Editing a minibinder against an arrestin-like protein

The target is an arrestin-like N-terminal domain-containing protein from Planctomycetota.

Target sequence: MDPLISIQPSEPAAVYRPGDRFECEYQIDAVEATEVQAVEASLLWYTEGKGEDDMGVHFFQRRTSYDAEDHDLRALHRFKTDMPRSPLSYDGLLFRIRWCVRVRVFLRRGRSLVAEQPIQLGPRLTHLNPEPAATAESTGA

Starting binder: NPFEEDIAELLEMVANMDDEGADEFIDILINIMDNLDDEDSEEQISLLRRAIRRIQEIQEERRRRRR

The two are predicted to dock like this:
């Protein structure tokens, strides 16, 4: 039976904005504690489609049994980071920019598993409302 | 034209970025454009060039209004 990796952003359906606090929990099940050697959690982006593949890692944390508070890497764990300014998520015809949380679990005998949870980084909302009175100052030039 | 909708969406995104965010986005677009296969589409290359140029124009317009 393969391990089960659960990934839960605190606001899973939200479109995050630059500077938002991102909080995420993850947990590992269906595996013995002694099988888990390390866990890596990342918040990252990557491109799909035309062009060369590209990626960037915004947040990274590696945990080993030495680092675990109760010596059990499988237990529910939370991390926090602030969403960056760029790149924004984008779903175009030529290419896509995708964001996800990735959790990779390293097991004994060189085995590993990975799970991903998509998230969205959208634009700031501060300039969505037009200014209603500005046109009166145009001189017609 | 399906690419016209993509352009409009890109420009709306940039209108809501600061200049540093827009600069980083332009770098991604340039990398994509430089690695397109020319055999695939002159239209796609032209689209990306126009998008980059328009983004730069938005940034310049913002700088003039702040001054």
């Amino acid at each position: 039976m393969d391990p089960l990796i659960s990934i839960q952003p605190s606001e899973p359906a939200a479109v995050y904005r630059p500077g938002d606090r991102f909080e995420c929990e993850y947990q590992i099940d269906a595996v013995e504690a002694t099988e888990v050697q390390a866990v890596e959690a990342s918040l990252l982006w990557y491109t799909e489609g035309k062009g060369e593949d590209d990626m960037g890692v915004h947040f990274f944390q590696r945990r080993t049994s030495y680092d675990a508070e109760d010596h059990d890497l499988r237990a529910l764990h939370r991390f926090k980071t602030d969403m960056p300014r760029s790149p924004l998520s984008y779903d175009g015809l030529l290419f896509r920019i995708r964001w996800c949380v990735r959790v990779r679990v390293f097991l004994r005998r060189g085995r590993s598993l990975v799970a991903e949870q998509p998230i969205q980084l959208g634009p700031r909302l501060t300039h969505l409302n037009p200014e209603p009175a500005a046109t009166a100052e145009s001189t017609g030039a | 034209n399906p690419f016209e909708e993509d352009i409009a969406e890109l420009l709306e995104m940039v209108a809501n970025m600061d200049d540093e965010g827009a600069d980083e986005f332009i770098d991604i677009l340039i990398n994509i454009m430089d690695n397109l296969d020319d055999e695939d589409s002159e239209e796609q290359i032209s689209l990306l060039r126009r998008a980059i140029r328009r983004i730069q124009e938005i940034q310049e317009e913002r700088r003039r209004r702040r001054r």

None of these binders has been made or tested, so all structures and binding effects are computed predictions.

Round 1 makes p.Leu29Gln and p.Leu36Tyr, and for this pair the model expects binding to fall. In the starting binder, Leu29 rests against target Phe95 and Leu36 against target Lys50. The variant cannot be placed reliably on the target. A polar glutamine may be a poor partner for an aromatic ring, but the bulkier tyrosine could also be responsible. The starting binder remains the working design.

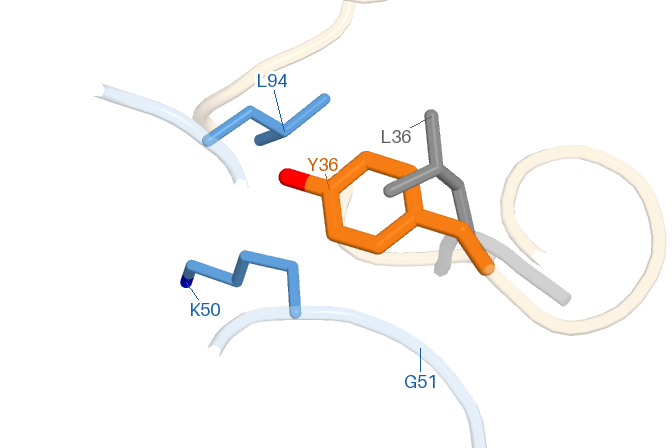
The p.Leu36Tyr edit near target Lys50, Gly51 and Leu94, with the old side chain gray, the new one orange and target residues blue. In every panel, a dashed line is a polar contact in that particular model; only those that persist from model to model count as bonds in the text.

For the round 2 variant, p.Gly21Lys with p.Leu48Ile, predicted binding deteriorates. Binder Gly21 grazes target Ser86, and binder Leu48 lies against target Leu94. The variant has no dependable pose. A long lysine may not fit where glycine sits, though its effect is not isolated. Neither edit is kept.

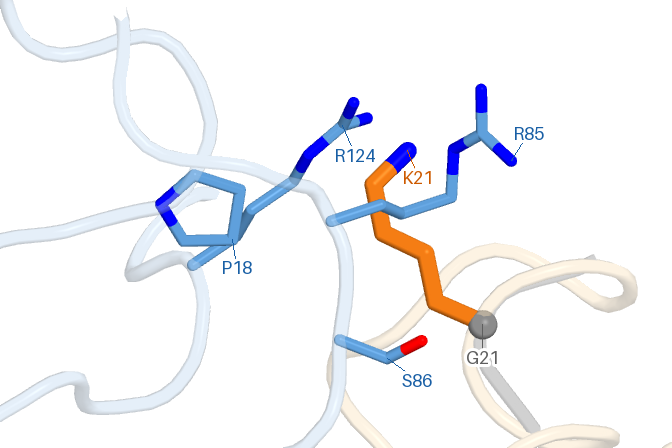
The p.Gly21Lys edit, overlaid on the earlier pose, near target Arg85 and Ser86.

In round 3, p.Glu20Ile yields a binder predicted to match the working design. Binder Glu20 has no consistent partner, and isoleucine only brushes target Arg85, apparently too lightly to matter. Glu20 stays.

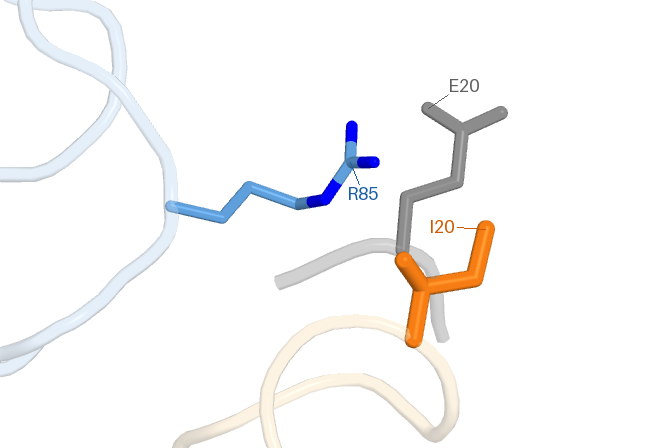
The p.Glu20Ile edit beside target Arg85.

Consider p.Phe3Tyr and p.Ile32Met in round 4. Predicted affinity is about unchanged. Tyrosine covers target Leu93 and Leu94 as phenylalanine does, while methionine keeps isoleucine's contact with target Phe95 but leaves Lys50. Elsewhere, binder Asn35 gains a hydrogen bond to target Glu52, and binder Ile28 loses target Ile97. Both swaps preserve nonpolar surface, which may be why they are tolerated. Neither is adopted.

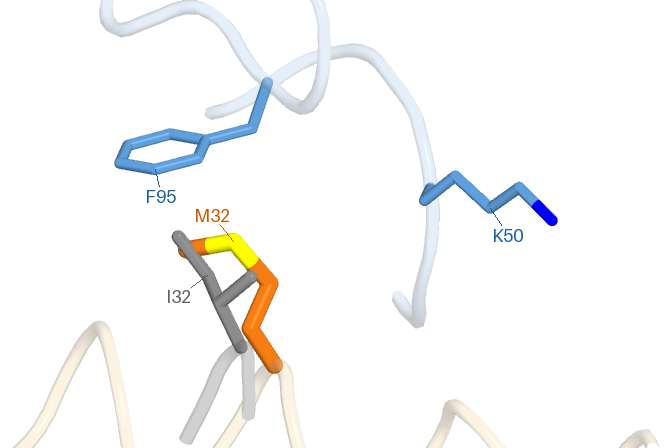
The p.Ile32Met edit with target Lys50 and Phe95.

For p.Glu9Ser and p.Phe25Trp in round 5, the model expects binding to hold. Binder position 9 makes no lasting contact either way. Binder Phe25 sits against target Ile97, and the larger tryptophan also reaches target Leu88, Tyr90 and Phe95. There seems to be room for a bigger ring, but the pair brings no net gain and is set aside.

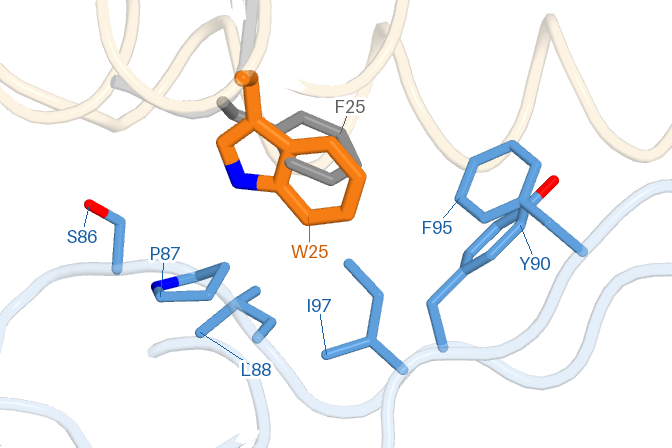
The p.Phe25Trp edit among target Leu88, Tyr90, Phe95 and Ile97.

For the round 6 variant, with p.Glu20Gln, p.Leu29Phe and p.Gln44Arg, binding is predicted to weaken. Of the original binder residues, only Leu29 is well engaged, with target Phe95, while Gln44 skims target Leu94. No trustworthy pose emerges for the variant. Crowding at position 29 is one possible cause, and all three edits are dropped.

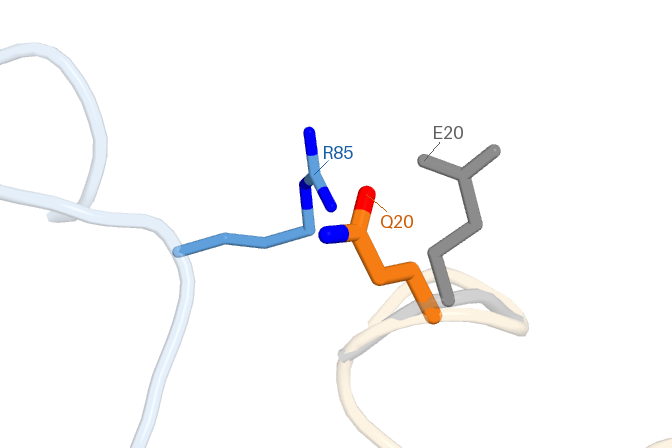
The p.Glu20Gln edit, overlaid on the earlier pose, near target Arg85.

In round 7, p.Glu24Asn yields a binder predicted to be tighter. This second-helix position hydrogen-bonds to target Ser86 both before and after, now with a shorter, neutral side chain. Binder Asn31 settles against target Gly51, while binder Leu36 and Leu48 lose target Lys50 and Leu94, respectively. The compact amide may suit the serine's loop better, though the contacts do not clearly explain the gain. This variant becomes the working design.

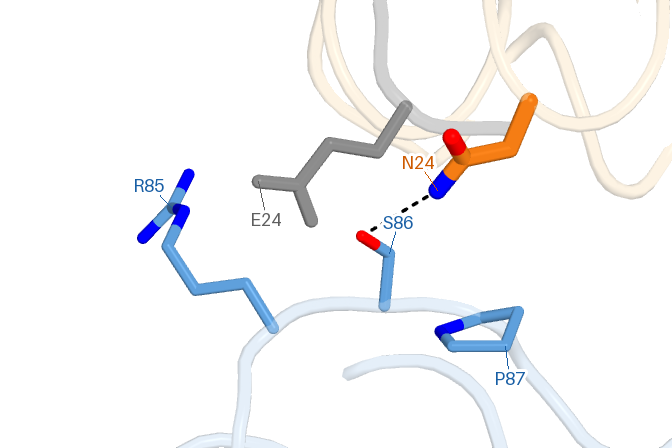
The p.Glu24Asn edit beside target Arg85, Ser86 and Pro87.

Consider p.Asn31Ser and p.Ile32Glu in round 8. Relative to the working design, computed affinity is lowered. The pose shifts, and binder position 31 trades its contacts with target Gly51 and Glu52 for a hydrogen bond to Asp54. At position 32, glutamate leaves target Lys50, keeps Phe95 and hydrogen-bonds to Thr47, but brings its negative charge close to target Asp54. That repulsion may outweigh the new bonds. Both edits are discarded.

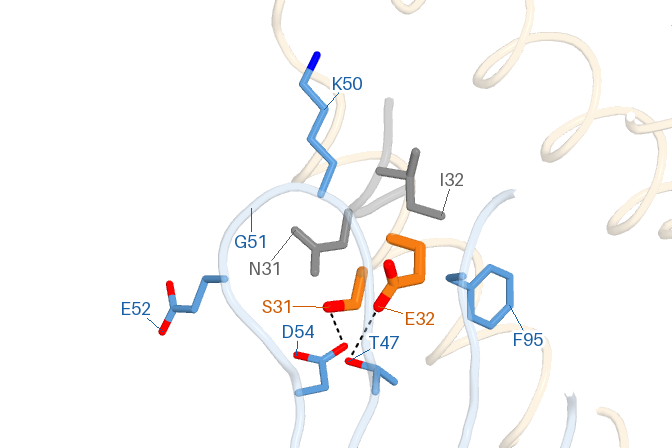
The p.Ile32Glu and p.Asn31Ser edits near target Thr47, Glu52, Asp54 and Phe95.

For p.Leu10Met and p.Arg66Tyr in round 9, the model expects binding to fall. Binder Leu10, on the first helix, nestles against target Tyr90 and Phe95, whereas binder Arg66 has no regular contact. The variant's placement is uncertain, but branched leucine may fit these rings better than flexible methionine. The working design stands.

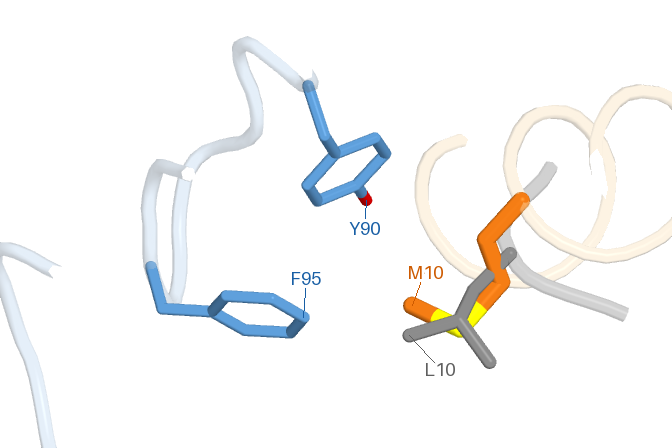
The p.Leu10Met edit with target Tyr90 and Phe95.

For the round 10 variant, p.Asp6Glu with p.Ile32Leu, modelled binding deteriorates. Binder Asp6 fits closely along a target loop, with backbone-mediated hydrogen bonds to Tyr90, Leu93 and Leu94. Binder Ile32 touches target Lys50 and Phe95. Both swaps look conservative, yet the variant finds no convincing pose. Glutamate's extra carbon could spoil the hydrogen-bond geometry, or leucine's different branching could disturb the packing. Neither is kept.

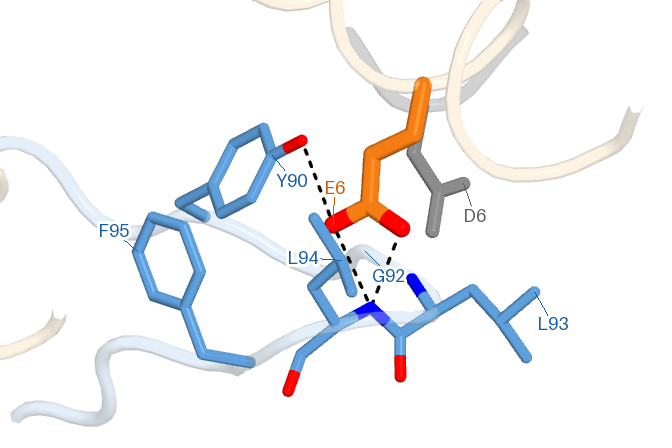
The p.Asp6Glu edit beside target Tyr90, Gly92, Leu93 and Leu94.

Applied together in round 11, p.Phe3Ile and p.Met17Leu yield tighter predicted binding. Binder position 3 keeps target Leu93 but gives up Leu94, and position 17 stays on target Leu88. The binder also shifts: its Gly21 gains a backbone hydrogen bond to target Ser86 and its Phe25 reaches target Pro87 and Leu88, while its Ile28 and Asn31 lose target Phe95 and Gly51. The benefit may come from this reseating, though neither edit can be credited alone. Both enter the working design.

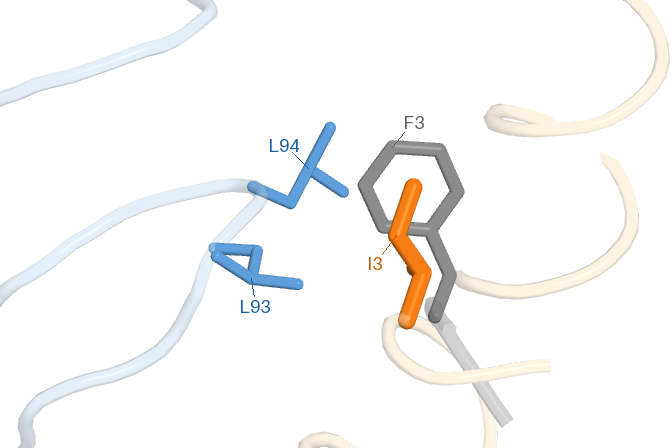
The p.Phe3Ile edit with target Leu93 and Leu94.

Consider p.Glu9Arg, p.Leu29Val and p.Arg62Gln in round 12. Predicted affinity is sharply lowered. Binder positions 9 and 62 have no stable contact before or after, but the shorter valine no longer reaches target Phe95. Binder Gly21 also loses its bond to target Ser86, and binder Phe25 leaves target Pro87, although binder Asp6 adds a bond to target Tyr90. Lost packing at position 29 is a plausible cause. The edits are dropped.

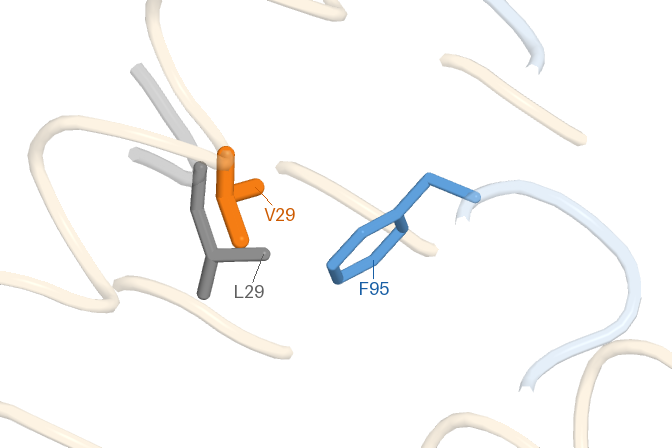
The p.Leu29Val edit beside target Phe95.

For p.Phe25Asn, p.Ile28His and p.Leu48Glu in round 13, the model expects binding to fall steeply. Binder Phe25 and Ile28 together cover target Trp45, Pro87, Leu88 and Ile97, and binder Leu48 meets target Leu94. The variant has no reliable pose, presumably because polar or charged side chains are a poor match for this greasy surface. The working design is unchanged.

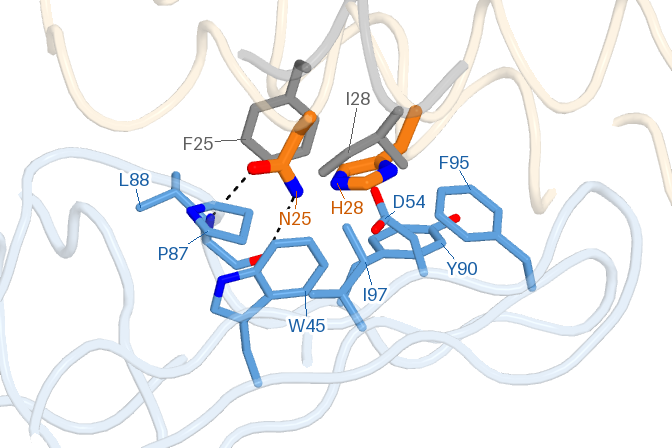
The p.Ile28His and p.Phe25Asn edits among target Trp45, Pro87, Leu88 and Ile97.

For the round 14 variant, p.Gly21Ala with p.Asp40Glu, predicted binding improves. Alanine keeps glycine's backbone bond to target Ser86 and adds packing against Arg85. Glutamate just reaches target Lys50, where aspartate has no steady partner. Nearby, binder Phe25, Ile32 and Asn35 gain contacts with target Ser86, Thr47 and Glu52, respectively, while some packing elsewhere is lost. Alanine may fill a small gap and steady the helix, but the effects are not separated. Both edits are carried forward.

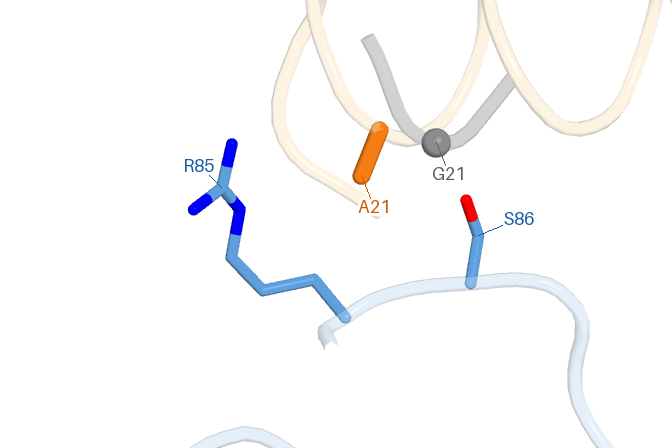
The p.Gly21Ala edit with target Arg85 and Ser86.

In round 15, p.Glu9Arg, p.Ser41Asp and p.Leu47Thr yield a binder predicted to be far looser. Binder Arg9 now grazes target Asp91, position 47 remains unengaged, and aspartate turns serine's faint contact with target Lys50 into a salt bridge. Despite some new packing elsewhere, binder Leu10 loses target Phe95, and binder Phe25 loses target Ser86 and Pro87. The edited residues' own contacts do not explain so large a drop. None of the edits is kept.

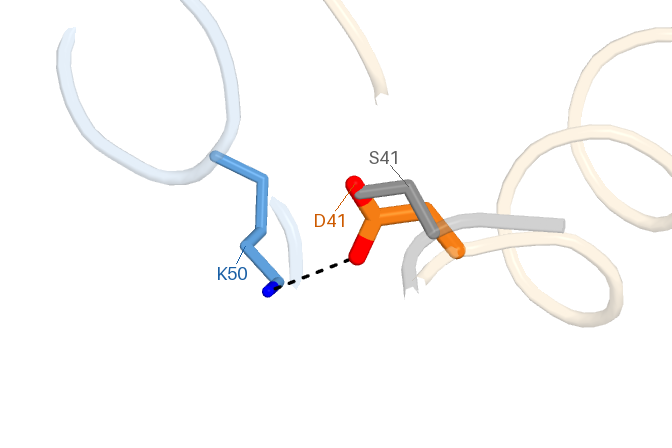
The p.Ser41Asp edit beside target Lys50.

Consider p.Pro2Phe, p.Ile32Tyr and p.Asn35Tyr in round 16. Computed affinity is greatly lowered. In the working design, Pro2 touches target Leu93, Ile32 lies against target Thr47 and Phe95, and Asn35 hydrogen-bonds to the backbone of target Glu52. Large rings may overcrowd these sites, but the variant cannot be placed well enough to tell. It is set aside.

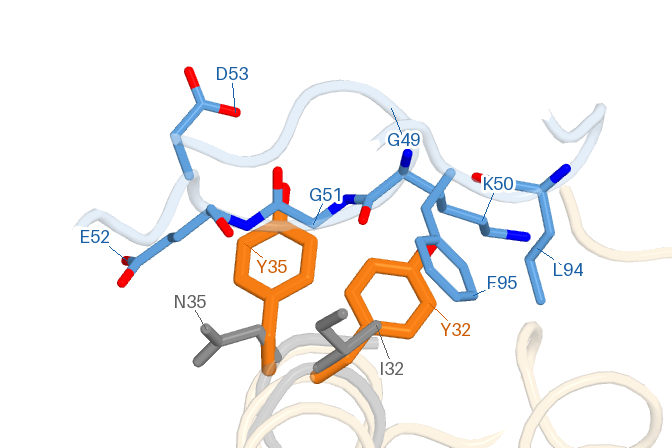
The p.Ile32Tyr and p.Asn35Tyr edits, overlaid on the earlier pose, near target Lys50, Glu52 and Phe95.

For p.Leu11Val, p.Ala22Leu and p.Ser41Asp in round 17, the model expects binding to rise. Binder Asp41 again forms a salt bridge with target Lys50. Positions 11 and 22 make no lasting target contact before or after, so they may act through the binder's own packing. Binder Ile28, Asn35 and Leu48 regain target Ile97, Gly51 and Leu94, while binder Leu10 leaves target Phe95 and binder Glu20 and Ala21 leave target Arg85. Given round 15, the salt bridge's value appears to depend on its company. All three edits are kept.

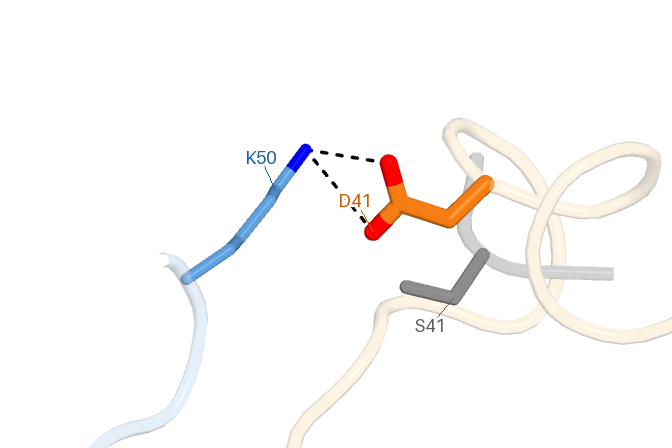
The p.Ser41Asp edit with target Lys50.

The round 17 design is the best overall, with far better predicted binding than the start. It carries p.Phe3Ile, p.Leu11Val, p.Met17Leu, p.Gly21Ala, p.Ala22Leu, p.Glu24Asn, p.Asp40Glu and p.Ser41Asp.

Final binder: NPIEEDIAELVEMVANLDDEALDNFIDILINIMDNLDDEEDEEQISLLRRAIRRIQEIQEERRRRRR

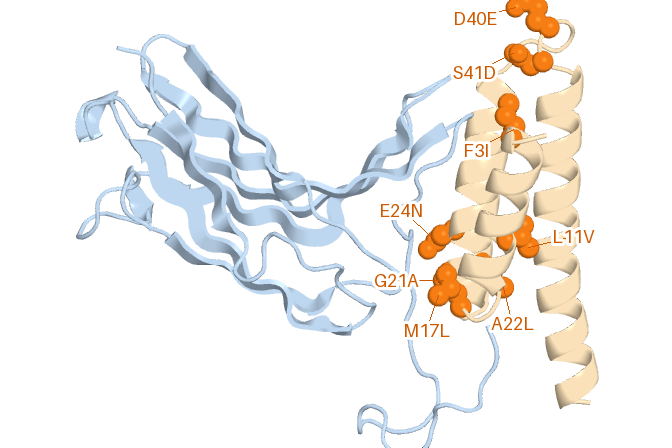
The final complex, with the target pale blue, the binder pale orange and side chains that differ from the start as orange spheres.

The predictions favor a binder that covers the target's nonpolar patch of Trp45, Pro87, Leu88, Tyr90, Leu93, Leu94, Phe95 and Ile97. The binder's second helix supplies the center, with an aromatic ring at 25, isoleucine at 28, leucine at 29 and a medium-sized nonpolar residue, isoleucine or methionine, at 32. Binder Pro2, Ile3, Leu10, Met13, Leu17 and Leu48 extend that cover.

Around the patch, the predictions favor compact binder side chains: Asp6 against the backbone near target Leu93, Ala21 and Asn24 by target Ser86, and Asp18 and Asp41 opposite the positive charges of target Arg85 and Lys50.

They disfavor variants that make the binder's nonpolar face polar, replace Leu29, put an acid near target Asp54, lengthen binder Asp6, or bring large side chains to binder positions 21, 32 and 35. These warnings come from combined edits, so each is an inference about the individual position.